# Swapping residues in a minibinder against ribosome-binding factor A

The target was bacterial ribosome-binding factor A.

Target sequence: MPKRAEQIAEVIQRKLNDFFIREIEFPRDSLVTITNVRVTPDLKHAILLLSILPITKTGTVLKIITKRLGQARRFLSQQLTARQCPELKLAVDDFALKNRKIEKLLADIKKPESLN

Starting minibinder: MSEREREILELVRELLRSNIRFLRAYLRGLRGARRSGRLSEEVKREVRESVEAVVRAQERLKDDLYRRFGIDPQELFREVFELLREIFEEARRD

Predicted structure:
Amino acid sequence: MPKRAEQIAEVIQRKLNDFFIREIEFPRDSLVTITNVRVTPDLKHAILLLSILPITKTGTVLKIITKRLGQARRFLSQQLTARQCPELKLAVDDFALKNRKIEKLLADIKKPESLN
Amino acid sequence: MSEREREILELVRELLRSNIRFLRAYLRGLRGARRSGRLSEEVKREVRESVEAVVRAQERLKDDLYRRFGIDPQELFREVFELLREIFEEARRD
């Protein structure tokens, strides 16, 4: 990611995590965190990667955030010094799934020496 | 080092950097929840259980890389385990 997009992604992550804590009521006994932000090089789109605990509340949490996404973007636009504020999109940051995919890739590469 | 092995190492380094970014943000979120009075005992228990599972998975990955490829990106794994320990401690204390 270019230096400018990385700087903006860091600001977005920090500011929107603060917004989530202060302005959004999530289900009781849940923990919601923006763990990464990916900004396109043209700075027009930002994907918010979310950690949601427990996993069973993912759908409910996504609906709650989606309803507030316009508010979140307006808040963010006031926090940025640039004229444009990226459009916001949501995705789940699945730590376990990413790691499992790599484990499978490594296992497949080693198969020729272990074909029995 | 072969082209294939170099590709594997770069994928693993990218994954570990992604894990570190995730865990740092996760730890900040946990501390924020504590400060705002939203860190219940149920959330703490679920965090501790998740950390234990993640530690086991990261240990398997580290061992596989060492045994199968002789590759040990030690600084990155060290940071991952340190962050996991901090998260566990945050979810253990009152």

Every structure and binding outcome here was predicted by computation, and none was measured.

## 1. N19S+L61R

N19S+L61R was predicted to weaken binding sharply compared with the starting design. In the binder's first helix, Asn19 had rested against target Phe95 and hydrogen-bonded to target Asn99; the shorter serine kept only the Phe95 contact. In the second helix, Arg61 replaced a loosely engaged leucine and made its own hydrogen bonds to target Asn99. These apparently could not compensate, perhaps because binder Leu15 also lost target Lys98 and Asn99.

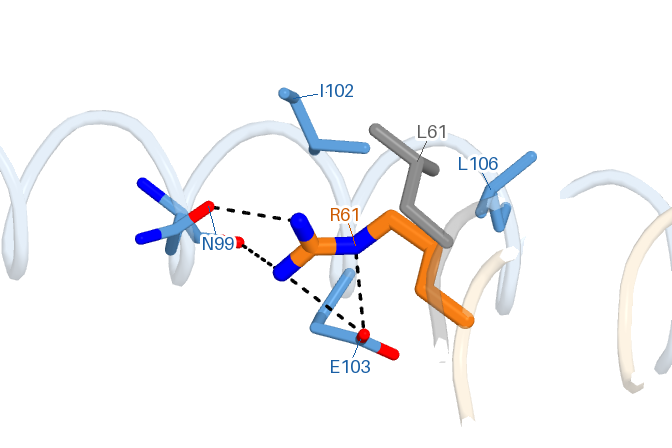
L61R, with the old side chain in gray, the new one in orange, and target Asn99, Ile102, Glu103 and Leu106 in blue. The close-ups each come from a single predicted structure, whose polar contacts are dashed; some don't hold up in repeat predictions, and the text doesn't count them.

## 2. R4Q+L61H

Against the current lead, still the starting design, R4Q+L61H roughly tied on predicted affinity. Gln4, near the binder's N-terminus, gave up arginine's contact with target Ile109, while binder His61 settled against target Glu103. Other first-helix residues picked up target Leu105 and Ile109, possibly offsetting contacts lost by binder Leu15 and Phe69. Neither swap was kept.

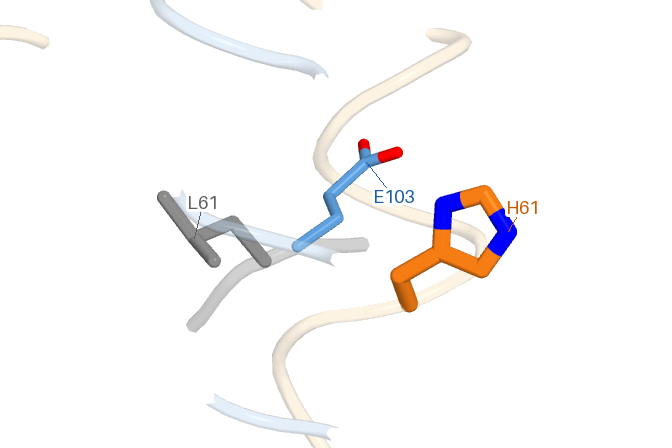
L61H beside target Glu103, with the old binder overlaid on the new pose.

## 3. R4L+G29A

Engineered into the current lead, R4L+G29A greatly loosened modelled binding. Binder Leu4 still met target Ile109, and the methyl group added at first-helix position 29 reached target Thr33. However, the binder's loop lost its hydrogen bonds from Arg38 to the target Ile21 backbone and from Ser40 to target Asp29. Extra bulk may have nudged the loop away, though neither swap was tested alone.

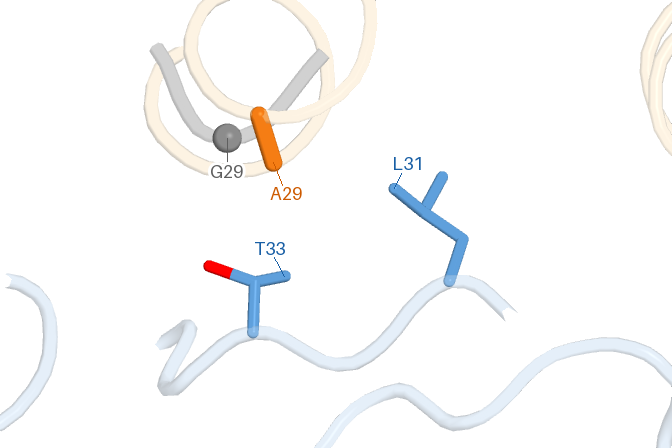
G29A with target Leu31 and Thr33.

## 4. E46D+L61K

E46D+L61K seemed to diminish predicted affinity severely. Both swaps lay in the binder's second helix, where Glu46 had leaned on target Leu53 and Leu61 had skimmed the target helix around Ile102. Aspartate has less reach than glutamate, and lysine brings charge to a partly hydrophobic surface. The mutant could not be placed reliably, so no new contacts were available to explain the drop.

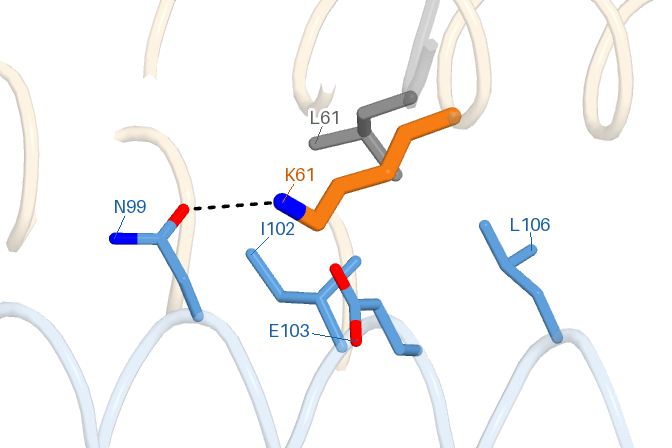
L61K with target Asn99, Ile102, Glu103 and Leu106.

## 5. N19Y+F22Y

N19Y+F22Y weakened computed binding by a wide margin and left the complex's arrangement uncertain. Binder Asn19 and Phe22 had both contacted target Phe95 from neighboring helical turns. Tyrosine added just a hydroxyl at position 22, but at 19 it put a large ring where a small amide had bonded to target Asn99. Crowding there was plausible, although this pair could not establish it.

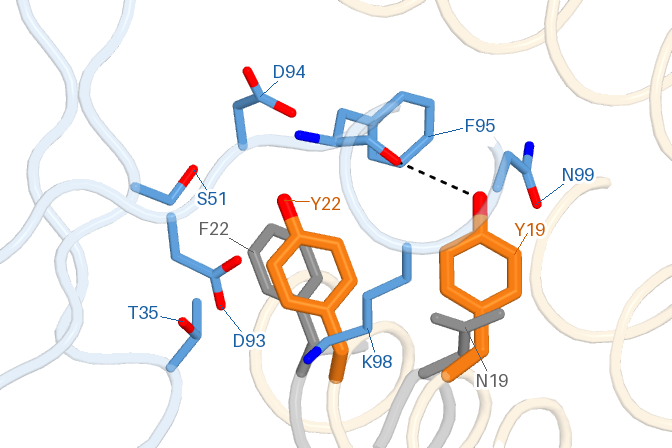
N19Y+F22Y among target residues including Ser51, Phe95 and Asn99.

## 6. R38I+Q58R

The R38I+Q58R mutant lost heavily to the current lead on predicted affinity. Arg38 in the binder's loop had hydrogen-bonded to the target Ile21 backbone, which an isoleucine side chain cannot do. Gln58 in the second helix had bonded to target Asn99, and arginine is longer and charged. Either change might have hurt, but no dependable structure emerged to tell them apart.

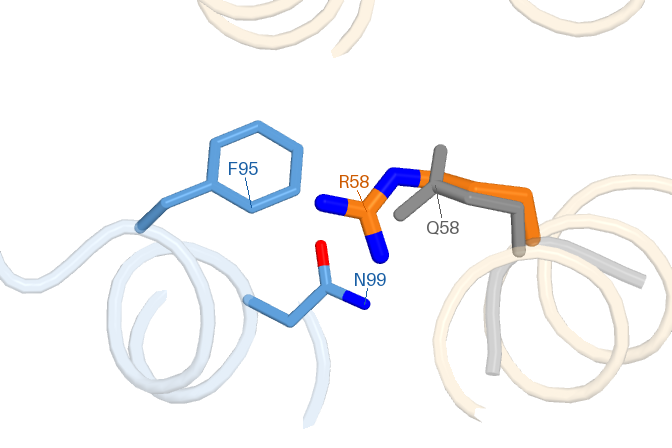
Q58R with target Phe95 and Asn99.

## 7. R21D+L30F

Introducing R21D+L30F was predicted to loosen binding drastically. Both first-helix residues had been marginal, with binder Arg21 brushing target Thr35 and Asn36, and binder Leu30 grazing target Leu31. The swaps reversed a charge and enlarged a hydrophobic side chain. The resulting placement was unreliable, and the faint original contacts did not explain so large a loss.

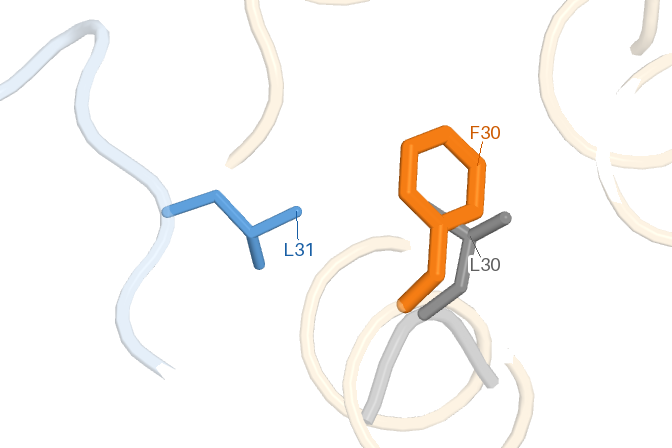
L30F next to target Leu31.

## 8. F22Y+E42R

F22Y+E42R appeared to enhance affinity in the prediction, and this mutant became the current lead. Binder Tyr22 retained the ring's contacts with target Thr35, Ser51, Asp93 and Phe95 and added a hydrogen bond to Ser51, which binder Tyr26 stopped touching. In the second helix, Arg42 lay against target Asp29 as glutamate had, but with a complementary charge. Both swaps made chemical sense, and their shares were not separated here. The result also suggested that N19Y had been the main problem in mutant 5.

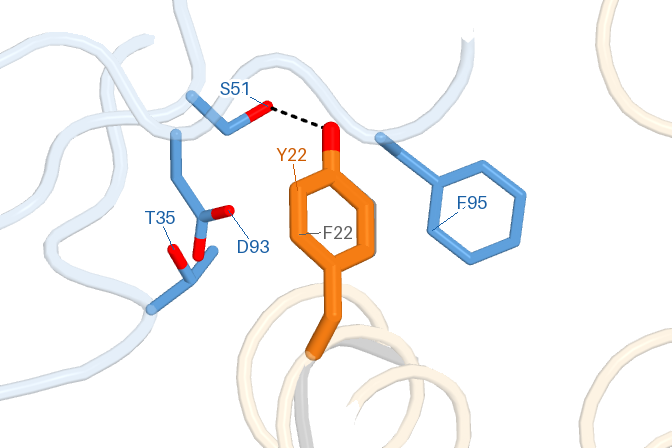
F22Y with target Thr35, Ser51, Asp93 and Phe95.

## 9. N19S+R68Y

N19S+R68Y greatly weakened predicted binding relative to the new lead. Binder Ser19 again lacked the hydrogen bond to target Asn99, and binder Leu15 again lost target Lys98 and Asn99. Late in the second helix, Tyr68 traded arginine's bond to the target Leu106 backbone for contact with target Lys110. Seeing the same losses with different partner swaps pointed toward N19S, without clearing R68Y.

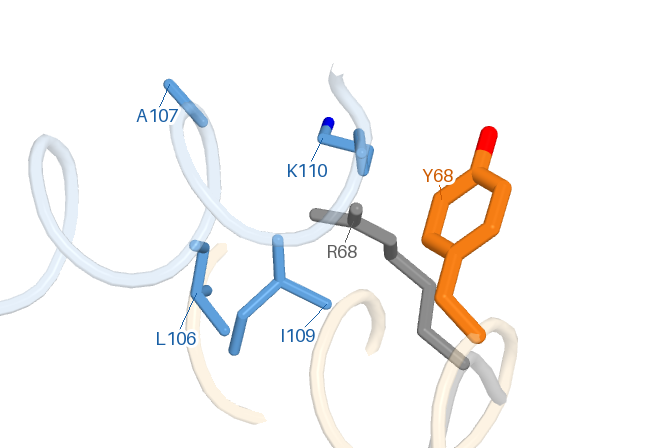
R68Y with target Leu106, Ala107, Ile109 and Lys110.

## 10. I8M+Y22F

Compared with the current lead, I8M+Y22F lost on modelled affinity. Met8 in the binder's first helix added target Leu105 to isoleucine's contacts with target Leu106 and Ile109. Restoring binder Phe22 kept the ring's neighbors but removed the hydrogen bond to target Ser51. The hydroxyl probably mattered more than the extra hydrophobic contact.

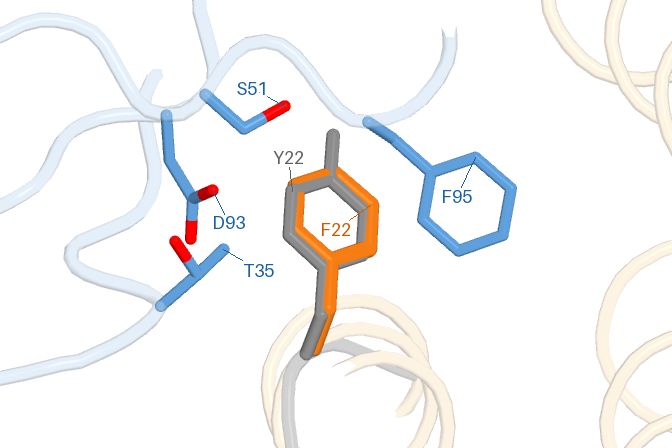
Y22F with target Thr35, Ser51, Asp93 and Phe95.

## 11. L15I+V47E

Built into the current lead, L15I+V47E loosened computed binding substantially. Binder Ile15 still met target Lys98 and Ile102 but lost Asn99, perhaps because isoleucine branches closer to the backbone than leucine. Glu47 in the binder's second helix pressed against target Leu53, which valine had only brushed. That added contact put a carboxylate against a hydrophobic side chain, where shedding water would likely be costly.

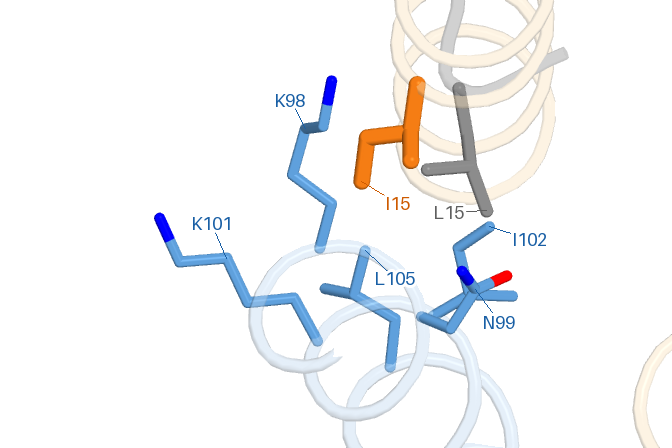
L15I with target Lys98, Asn99, Lys101, Ile102 and Leu105.

## 12. Y22F+R68V

Y22F+R68V seemed to reduce predicted affinity. Binder Phe22 could not hydrogen-bond to target Ser51, and binder Val68 touched target Lys110 in place of arginine's bond to the target Leu106 backbone. A new salt bridge from binder Asp64 to target Lys110 did not rescue the mutant. Both reversions to phenylalanine had now fallen behind, strengthening the case for the hydroxyl.

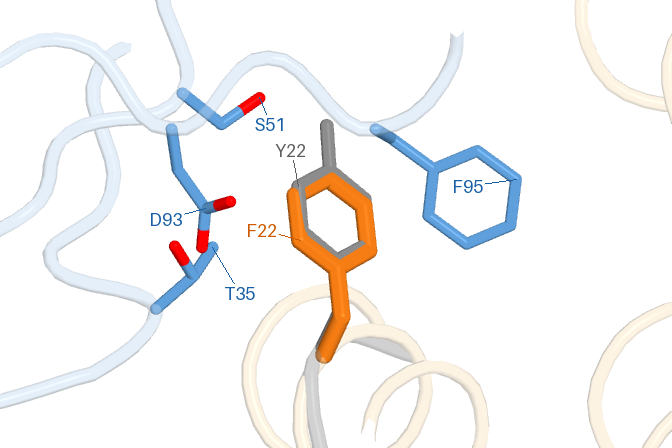
Y22F amid target Thr35, Ser51, Asp93 and Phe95.

## 13. L30K+D64R

L30K+D64R was computed to weaken binding severely. Leu30 in the binder's first helix had sat at the fringe of target Leu31, and Asp64 in the second at the fringe of target Leu106. Long, positive side chains may have suited those leucines poorly, but the mutant had no trustworthy binding geometry, so the cause stayed open.

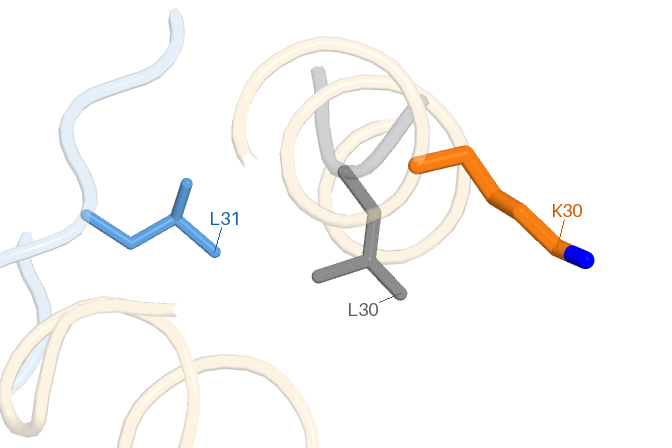
L30K near target Leu31, with the mutant overlaid on the earlier design's pose.

## 14. Y22W+A25G

Against the current lead, Y22W+A25G fell far behind on expected affinity. Binder Trp22 kept target Phe95 and hydrogen-bonded to target Thr35, but exchanged target Ser51 and Asp93 for Asp94 and Lys98. The larger ring apparently did not fit tyrosine's spot. Binder Gly25 largely gave up alanine's contact with target Thr35 and may also have made the first helix less stable.

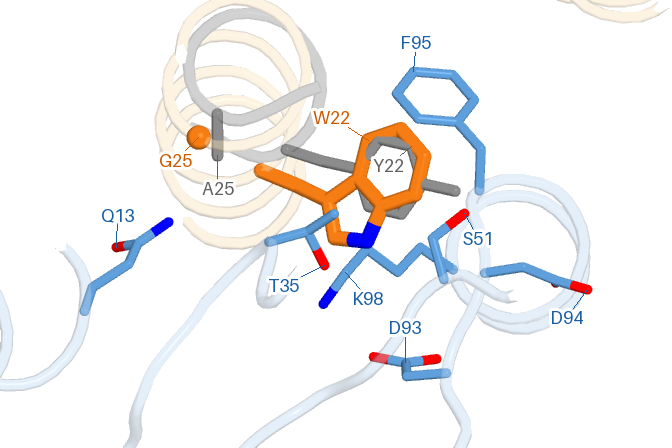
Y22W+A25G with target residues including Thr35, Ser51, Asp93 and Phe95.

## 15. N19D+R38Y

Adding N19D+R38Y to the current lead loosened predicted binding dramatically, with no convincing placement on the target. Aspartate is about the size of binder Asn19, but it is charged and lacks the amide donor that may have served target Asn99. Arg38 in the binder's loop had only light contact with target Phe20, Ile21 and Ile24 in this lead. Position 19 was therefore the likelier culprit, though an unproven one.

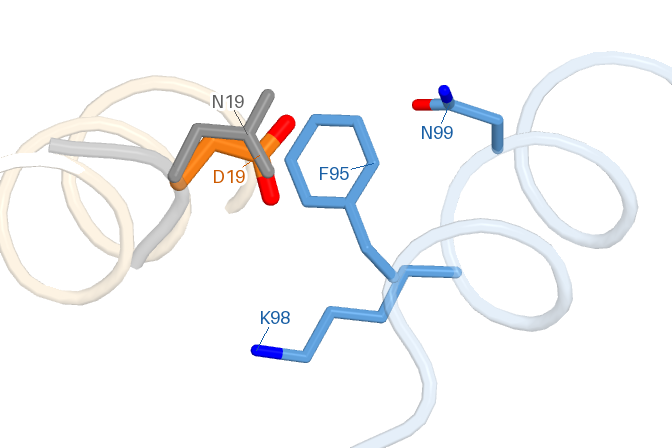
N19D with target Phe95, Lys98 and Asn99.

## 16. A33Y+V43L

A33Y+V43L appeared to raise modelled affinity, and both swaps were kept. Ala33, late in the binder's first helix, had scarcely reached target Leu31. Tyrosine lay against target Ile21 and Leu31 and hydrogen-bonded to the target Val32 backbone. In the second helix, Leu43 kept valine's contact with target Ser30 while trading target Asp29 for Leu31. Together they probably covered this hydrophobic patch more fully, though neither could be credited alone.

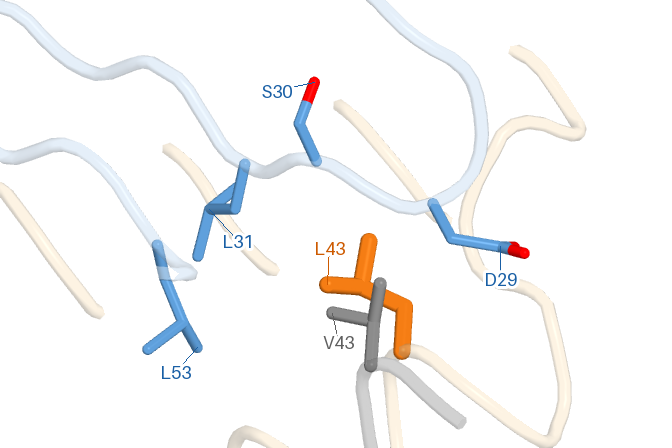
V43L with target Asp29, Ser30, Leu31 and Leu53.

## What this target wants from a binder

The best design overall carried F22Y+A33Y+E42R+V43L. It was predicted to bind far better than the starting design, with a confidently modelled interface.

Final sequence: MSEREREILELVRELLRSNIRYLRAYLRGLRGYRRSGRLSERLKREVRESVEAVVRAQERLKDDLYRRFGIDPQELFREVFELLREIFEEARRD

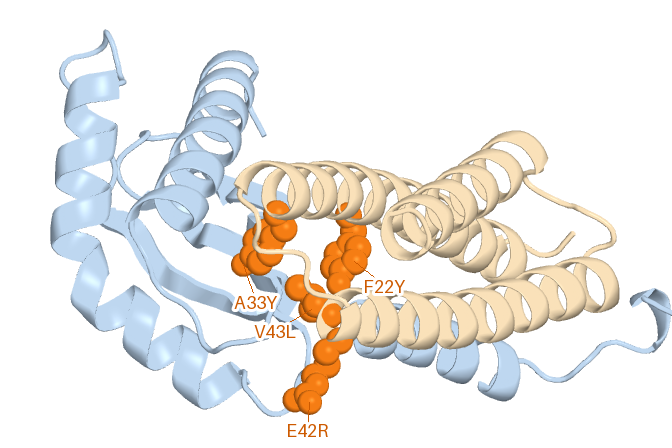
The whole final complex, with the target in pale blue, the binder in pale orange and the side chains changed from the start as orange spheres.

Along the target helix bearing Phe95, Lys98, Asn99 and Ile102, the predictions favored hydrophobic packing mixed with neutral hydrogen-bonding groups. Binder Leu15, Leu23 and Val54 supplied packing, binder Ser18 bonded to target Lys98, and the amides of binder Asn19 and Gln58 bonded to target Asn99. Farther along, binder Ile8, Leu65 and Phe69 covered target Leu106 and Ile109, while binder Arg68 reached the target backbone.

At the target's strands, the predictions favored rings that could both pack and hydrogen-bond: binder Tyr22 for target Phe95 and Ser51, and binder Tyr33 for target Ile21, Leu31 and the Val32 backbone. Binder Leu43 added hydrophobic cover nearby. In the final model, binder Arg42 formed a salt bridge with target Asp29, and binder Arg38 and Ser40 tied the loop to the target through hydrogen bonds.

The predictions disfavored mutants that replaced binder Asn19, put phenylalanine or tryptophan in place of Tyr22, or introduced charge at hydrophobic binder positions 30, 47 and 61. Because swaps always came in pairs, the repeated patterns at positions 19 and 22 were the firmest guides: a small neutral amide facing target Asn99, and a tyrosine reaching target Ser51.